# Supplementary Note: Mutational Analysis of a Nanobody Against Bacterial Adenosylmethionine Decarboxylase

## Target and site

The target is a bacterial adenosylmethionine decarboxylase, possibly one domain of it, an enzyme family that supplies a precursor for polyamine synthesis. Target sequence: MREKCRVETRRRQVVVRHLAAKLMGCPPTLLNDPDAVSSVLDRVTEVVQMTFLERVSHRFSPQGVSVVYLLAESHIAVHTWPECGMVDIEIVTCNPESDVMAGLQEAMRLFSASECDHRVWVFTHDY

The site combines helical residues (R43, E46, V47, M101, A102, L104, Q105, E106, M108, R109, L110), a strand running from S114 to R119, and loop residues including Q49 and D99. Its surface is mixed: the methionines, leucines and V47 are greasy, while arginines, glutamates and aspartates place charges of both signs close by.

The binder is a nanobody of 121 residues, numbered sequentially along the chain shown. Starting sequence: QVQLVESGGGSVQAGGSLRLSCAASGVLVSDASLGWFRQAPGKQREFVAAITSIGGRTYYADSVKGRFTITRDNAKNTMYLQMDSLKPEDTAVYYCNAIVQRSPTFLRLYWGQGTQVTVSS

The predicted pose of the binder on its target:
Amino acid sequence: MREKCRVETRRRQVVVRHLAAKLMGCPPTLLNDPDAVSSVLDRVTEVVQMTFLERVSHRFSPQGVSVVYLLAESHIAVHTWPECGMVDIEIVTCNPESDVMAGLQEAMRLFSASECDHRVWVFTHDY
Amino acid sequence: QVQLVESGGGSVQAGGSLRLSCAASGVLVSDASLGWFRQAPGKQREFVAAITSIGGRTYYADSVKGRFTITRDNAKNTMYLQMDSLKPEDTAVYYCNAIVQRSPTFLRLYWGQGTQVTVSS
């Protein structure tokens, strides 16, 4: 399988991409169902071409879900706020072939988001 | 300047069909994730269908699966929603949208103005 990080180009290098996004206008029913949220993360993992290892999930009282996928390339995490139709998502990868923007687009469609605010951070470490 | 213009809405009897069009300018439909949402009076806007630029994958809300079909015509730069077996519950203003990647780290949503669909029982 793919290693957690890939060595880039002509030198030994670690490049880690972080996408963080707030999805808004999401229908609340999906957001309070840990299985539905996990199904979204299954599809996002496939789109970003990362390898599933483990998941943890938690359903909060009175509502809200957190699901975190540990992946060989790093992780995807989702936290939901059904009360305001909001989803917080992080996609983190060290694999240059993982298209985090495609992952964000997939999440927006599967959570039926009508608005999105996002940031991408990239950092590089030579060794 | 991305613009999206819906057309094809109207009134139809239950069981009938309509085809909505979303003509795009300022973006190629082949480069965008395109979608349809709808909003009925007194309800929140809800997802209907989408087609992605990458892989051409289609998505449908459970309430429309098997009845609605989203397609894309790259030559006409237009997306369509074929709506068959229409029900009164499908009555809404239908909006198209586009998710467009503007740079390697930035995307933006664009919305059309909407077209009314009315299904009489």

All structures and outcomes in this note are computed predictions; none has been measured in the laboratory. Each candidate is compared with the parent sequence, meaning the best design reached so far.

## S33Y + L107K

S33Y + L107K appears strongly detrimental to predicted binding, so the parent sequence is retained. In the parent, S33 in CDR1 hydrogen-bonds to target R109 through both its backbone and its side chain. L107 in CDR3 sits against target M101, L104, M108 and H118, with a backbone hydrogen bond to H118. The model places neither new residue reliably. Lysine's charge probably suits that largely greasy pocket poorly, but the pair does not show how much each mutation contributes.

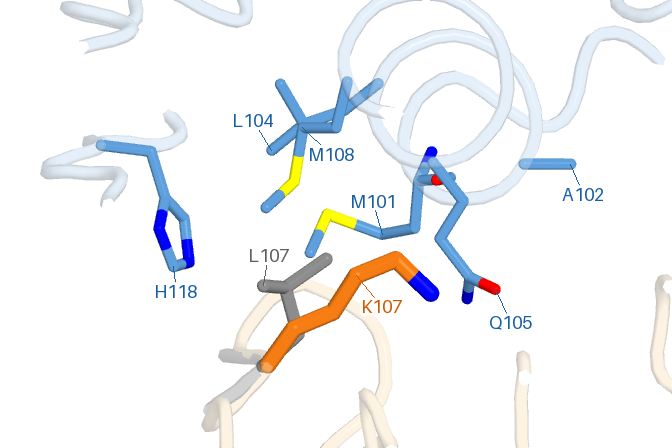
Close-up of L107K laid onto the earlier design's pose, with the old side chain in gray, the new one in orange and target residues M101, A102, L104, Q105, M108 and H118 in blue. Here and below, any dashes link polar atoms that lie close in one sampled model; the description keeps to bonds found in a majority of the models.

## I99R + L107F

Entry note: the I99R + L107F variant of this binder is predicted to bind the target far less tightly than the running best, and the parent sequence stands. I99, in CDR3, lies against target Q105, M108 and R109, while L107 fills the neighboring greasy patch. Neither replacement has a dependable modelled position. An arginine at 99 would bring positive charge toward target R109, a plausible source of repulsion. L107F keeps a greasy character, and its share of the loss cannot be separated.

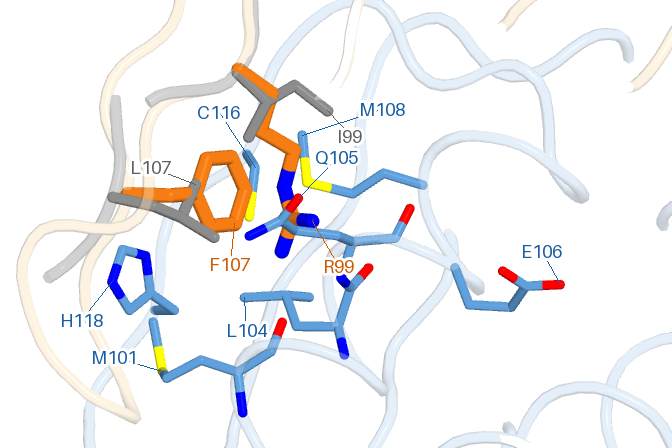
Close-up of I99R and L107F laid onto the earlier design's pose, with target residues M101, L104, Q105, E106, M108, C116 and H118.

## F106Y

After F106Y, the binder is expected to show approximate parity in affinity with the running best; the parent sequence is unchanged. F106 in CDR3 rests against target H118, and Y106 does the same. Elsewhere, binder Y59 gains a contact with target R109. The two side chains differ only by a hydroxyl, and keeping the aromatic ring probably preserves what this position contributes.

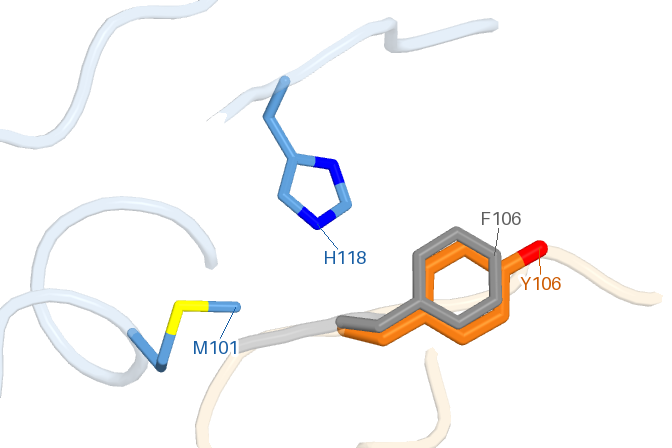
Close-up of F106Y, with target residues M101 and H118.

## I99L + P104F

Following I99L + P104F, this binder is predicted to bind the target more weakly, and the mutations are not carried forward. The parent's I99 touches target Q105, M108 and R109, whereas P104 makes only marginal contact with target M101. The new side chains are not placed with confidence, so the contacts do not explain the loss. Leucine is as greasy as isoleucine but shaped differently, which may matter at 99; the accompanying phenylalanine could equally be responsible.

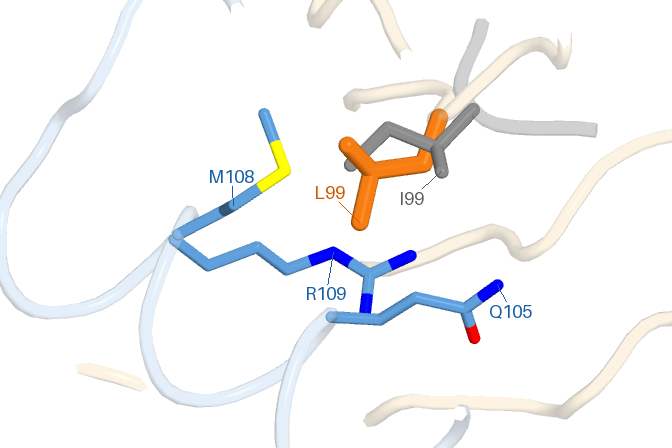
Close-up of I99L, with target residues Q105, M108 and R109.

## F106Q

The binder with F106Q should, by prediction, bind the target about as avidly as the running best, and the parent sequence remains. Q106 keeps only slight contact with target M101 and H118 in place of the phenylalanine's packing against H118. Binder R57 gains a contact with target R43. Since a polar, non-aromatic side chain costs little here, the ring at 106 probably adds little in this pose.

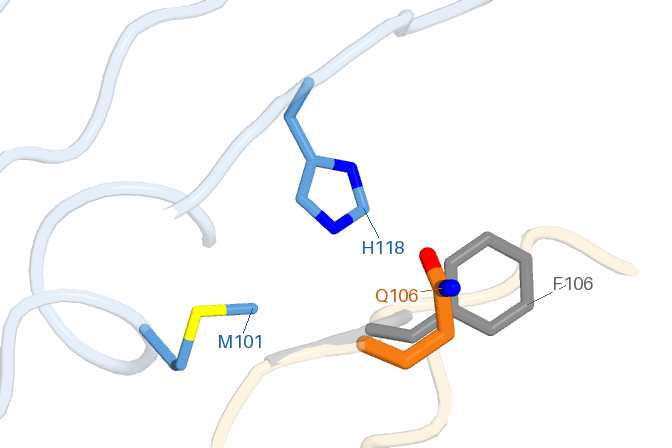
Close-up of F106Q, with target residues M101 and H118.

## S33D

Following S33D, the modelled binder–target complex shows greatly improved binding, and this candidate becomes the new parent sequence. S33 used both backbone and side chain to hydrogen-bond target R109. D33 keeps the backbone bond, while its side chain contacts target Q105 and hydrogen-bonds to it. The negative charge also probably suits the vicinity of positive R109.

The whole pose shifts, however, so the gain may not be local. Binder F37 moves from target S112 to R109 and L110, and F47 reaches R43. Y59 loses its hydrogen bond to E106, and T105 its contact with V120.

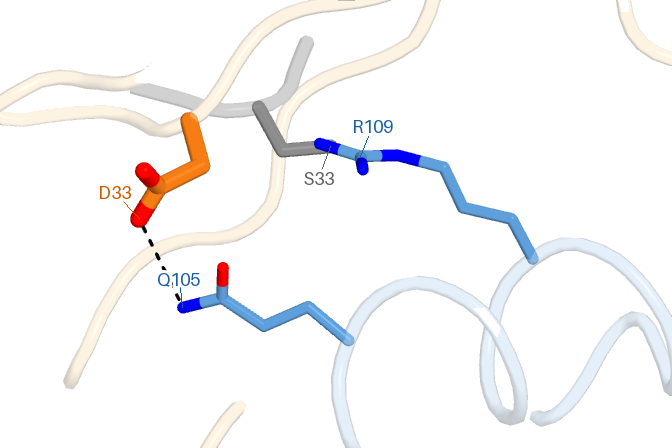
Close-up of S33D, with target residues Q105 and R109.

## I99T

I99T appears strongly detrimental to predicted binding, so the D33 parent sequence is kept. I99 spans target Q105, M108 and R109; T99 retains only Q105. The backbone hydrogen bond from D33 to R109 also disappears, although binder W111 gains contact with R109. Threonine is smaller and more polar than isoleucine, and probably fills the space beside M108 less well.

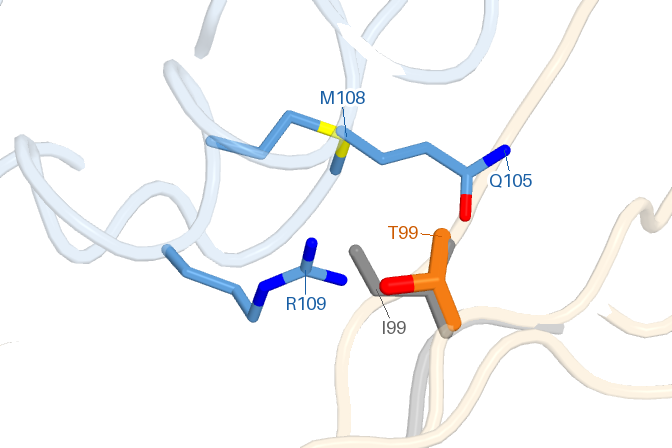
Close-up of I99T, with target residues Q105, M108 and R109.

## L109V

Entry note: the L109V variant of this binder is predicted to bind the target far less tightly than the running best, and the parent sequence holds. L109, late in CDR3, lies against target M108 and R109 and shares a backbone-to-backbone hydrogen bond with S114. V109 keeps that bond and touches S114, but loses both M108 and R109. New contacts from binder L34 to R109 and F47 to L110 do not compensate in the prediction. The shorter side chain probably fails to reach the helix.

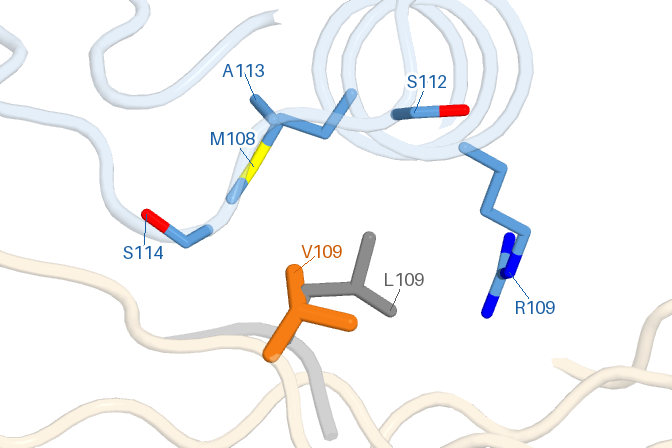
Close-up of L109V, with target residues M108, R109, S112, A113 and S114.

## R108G

After R108G, the binder is expected to show a loss in affinity relative to the running best; the parent sequence stays. R108 in CDR3 forms a salt bridge with target E115. Glycine has no side chain to replace it and makes only faint contact with M108, S114 and E115. Binder T105 gains a hydrogen bond to target D117, yet the loss of a matched charge pair is the likelier influence on the outcome.

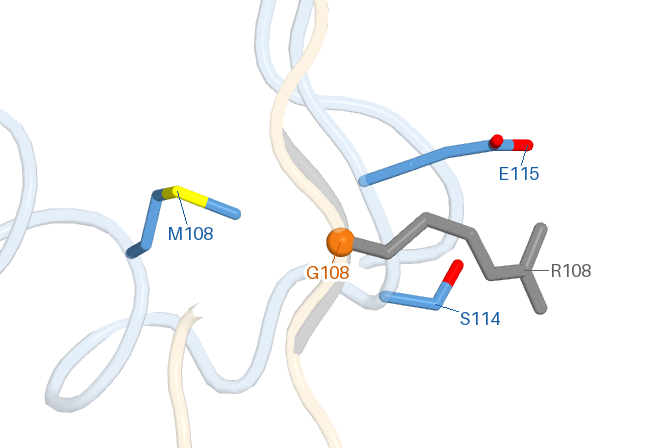
Close-up of R108G, with target residues M108, S114 and E115.

## F106W

Following F106W, this binder is predicted to bind the target about as strongly as before, and the parent sequence is not replaced. In the shifted pose, F106 touches target M24, E115, C116 and D117. W106 keeps all but C116 and adds a hydrogen bond to E115. T105 also gains a hydrogen bond to D117, L107 reaches C116 and W111 reaches R109, but R108 loses its salt bridge with E115. These gains and that loss may roughly cancel.

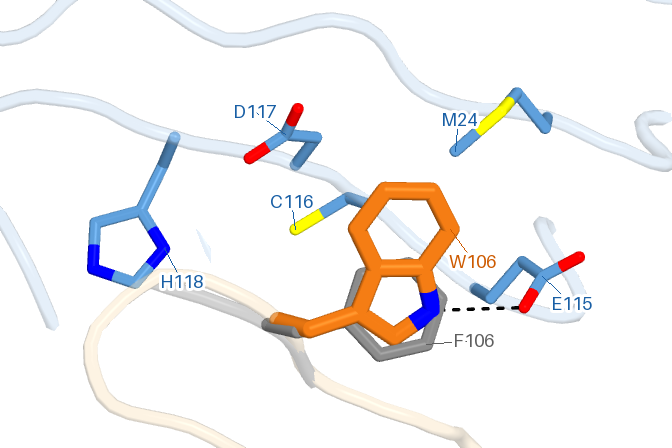
Close-up of F106W, with target residues M24, E115, C116, D117 and H118.

## R102I + F106I

The binder with R102I + F106I should, by prediction, bind the target more avidly than the running best, and both mutations enter the parent sequence. Residue 102, in CDR3, has no steady target contact before or after. I106 keeps E115 and D117 but gives up M24 and C116. Meanwhile T105 hydrogen-bonds to D117 and L107 touches C116. Those two gains also accompany F106W, which is predicted neutral, so they do not settle the matter. The benefit belongs to the pair, and its cause remains unclear.

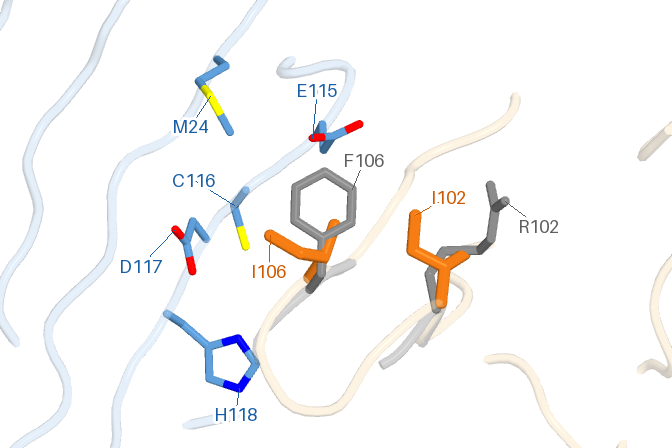
Close-up of R102I and F106I, with target residues M24, E115, C116, D117 and H118.

## I99G

Following I99G, the modelled binder–target complex shows severely impaired binding, and the parent sequence is retained. I99 covers target Q105, M108 and R109, while G99 leaves only a trace of contact with Q105. The D33 backbone bond to R109, the T105 bond to D117 and the I106 contact with E115 are lost too. Q101 gains a hydrogen bond to H118, and R108 still contacts E115. Removing the greasy side chain probably leaves a gap beside the helix.

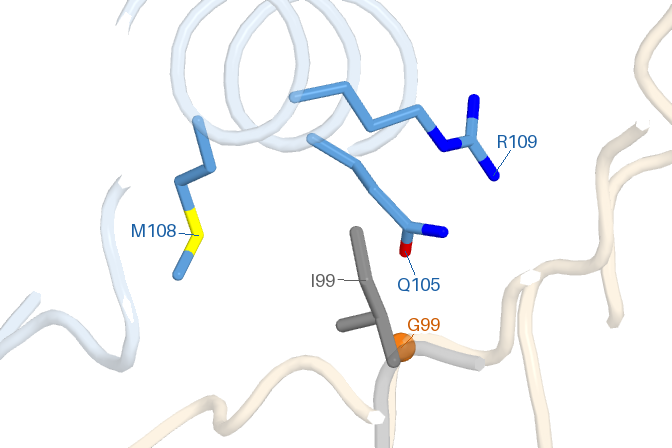
Close-up of I99G, with target residues Q105, M108 and R109.

## T52R

T52R appears beneficial to predicted binding and is carried forward in a new parent sequence. T52 in CDR2 has no steady target contact. R52 forms a salt bridge with target D99 and rests against A102. Binder R57 gives up its own salt bridge with D99 and hydrogen-bonds to target Q49 instead. The likely advantage is that a formerly idle position now supplies the positive charge opposite D99, leaving R57 free to engage elsewhere.

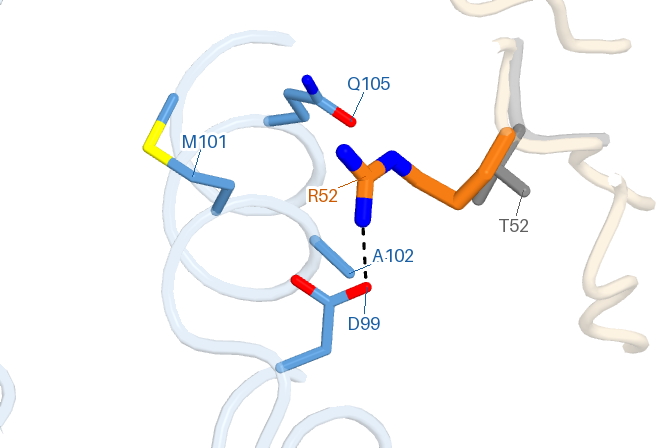
Close-up of T52R, with target residues D99, M101, A102 and Q105.

## L109F

Entry note: the L109F variant of this binder is predicted to bind the target far less tightly than the running best, and the parent sequence remains. F109 keeps the leucine's contacts with M108 and R109 and its backbone bond to S114, and even adds packing against S114. The losses lie elsewhere: D33 to R109, F37 to L110 and F47 to R43. The larger ring probably crowds the interface and disturbs its neighbors.

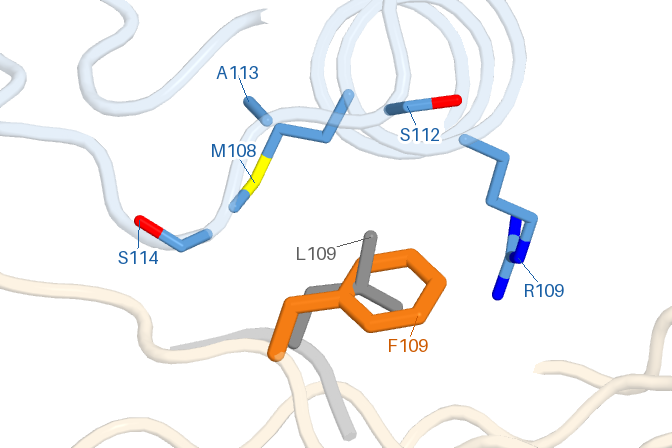
Close-up of L109F, with target residues M108, R109, S112, A113 and S114.

## Y59K

After Y59K, the binder is expected to show a loss in affinity relative to the running best, so the parent sequence is unchanged. Y59 in CDR2 lies against target V47 and A102; K59 only grazes V47. Also lost are the D33 backbone bond to R109, the R52 contact with A102 and the R57 bond to Q49. A charged, flexible lysine is probably a poor substitute for an aromatic ring on this greasy patch.

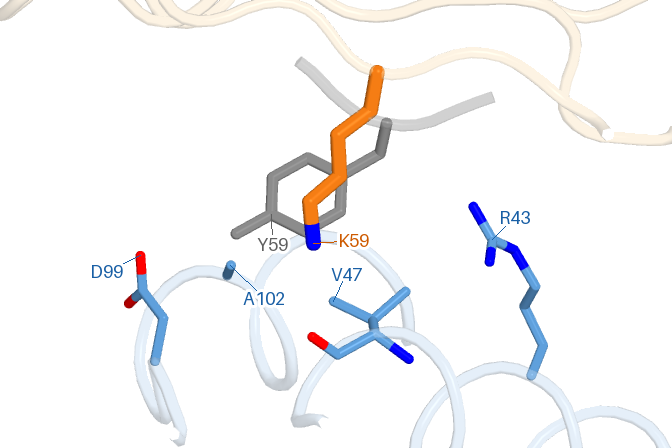
Close-up of Y59K, with target residues R43, V47, D99 and A102.

## Final design

The best design overall carries S33D, T52R, R102I and F106I, and is predicted to bind far better than the starting sequence. Final sequence: QVQLVESGGGSVQAGGSLRLSCAASGVLVSDADLGWFRQAPGKQREFVAAIRSIGGRTYYADSVKGRFTITRDNAKNTMYLQMDSLKPEDTAVYYCNAIVQISPTILRLYWGQGTQVTVSS

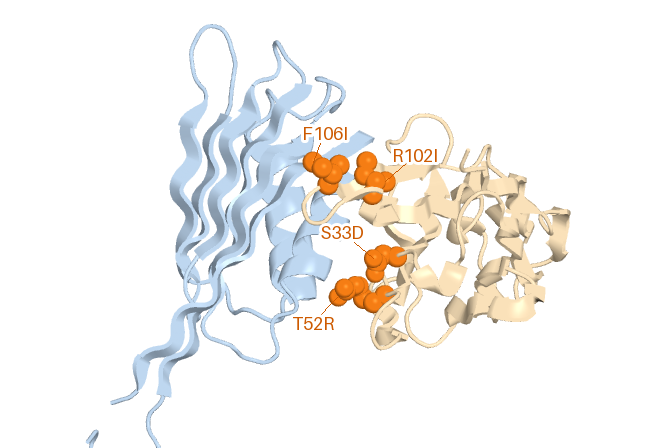
The whole final complex, with the target in pale blue, the binder in pale orange and the side chains that differ from the start shown as orange spheres.

## What this target wants from a binder

The predictions favor a greasy CDR3 core against the target helix around M108. Position 99 calls for isoleucine: threonine and glycine each cost heavily on their own, while leucine and arginine fail only in combinations. Position 109 calls for leucine, since both the smaller valine and the larger phenylalanine are predicted far worse. Leucine at 107 also looks well suited, but its replacements were never tested alone.

Around this core, charge and polarity should match the target. Aspartate at 33 is favored beside Q105 and R109, arginine at 108 opposite E115, and arginine at 52 opposite D99. Tyrosine at 59 is preferred to lysine over V47 and A102.

Position 106 is forgiving: tyrosine and glutamine in the original pose, and tryptophan in the shifted one, all perform about as well as phenylalanine. Isoleucine there is supported only together with R102I.

The predictions advise against shrinking or enlarging the side chain at 109, trimming the one at 99, or removing the charge at 108. They also caution that contact counts alone can mislead, as L109F keeps its local contacts and still fares far worse.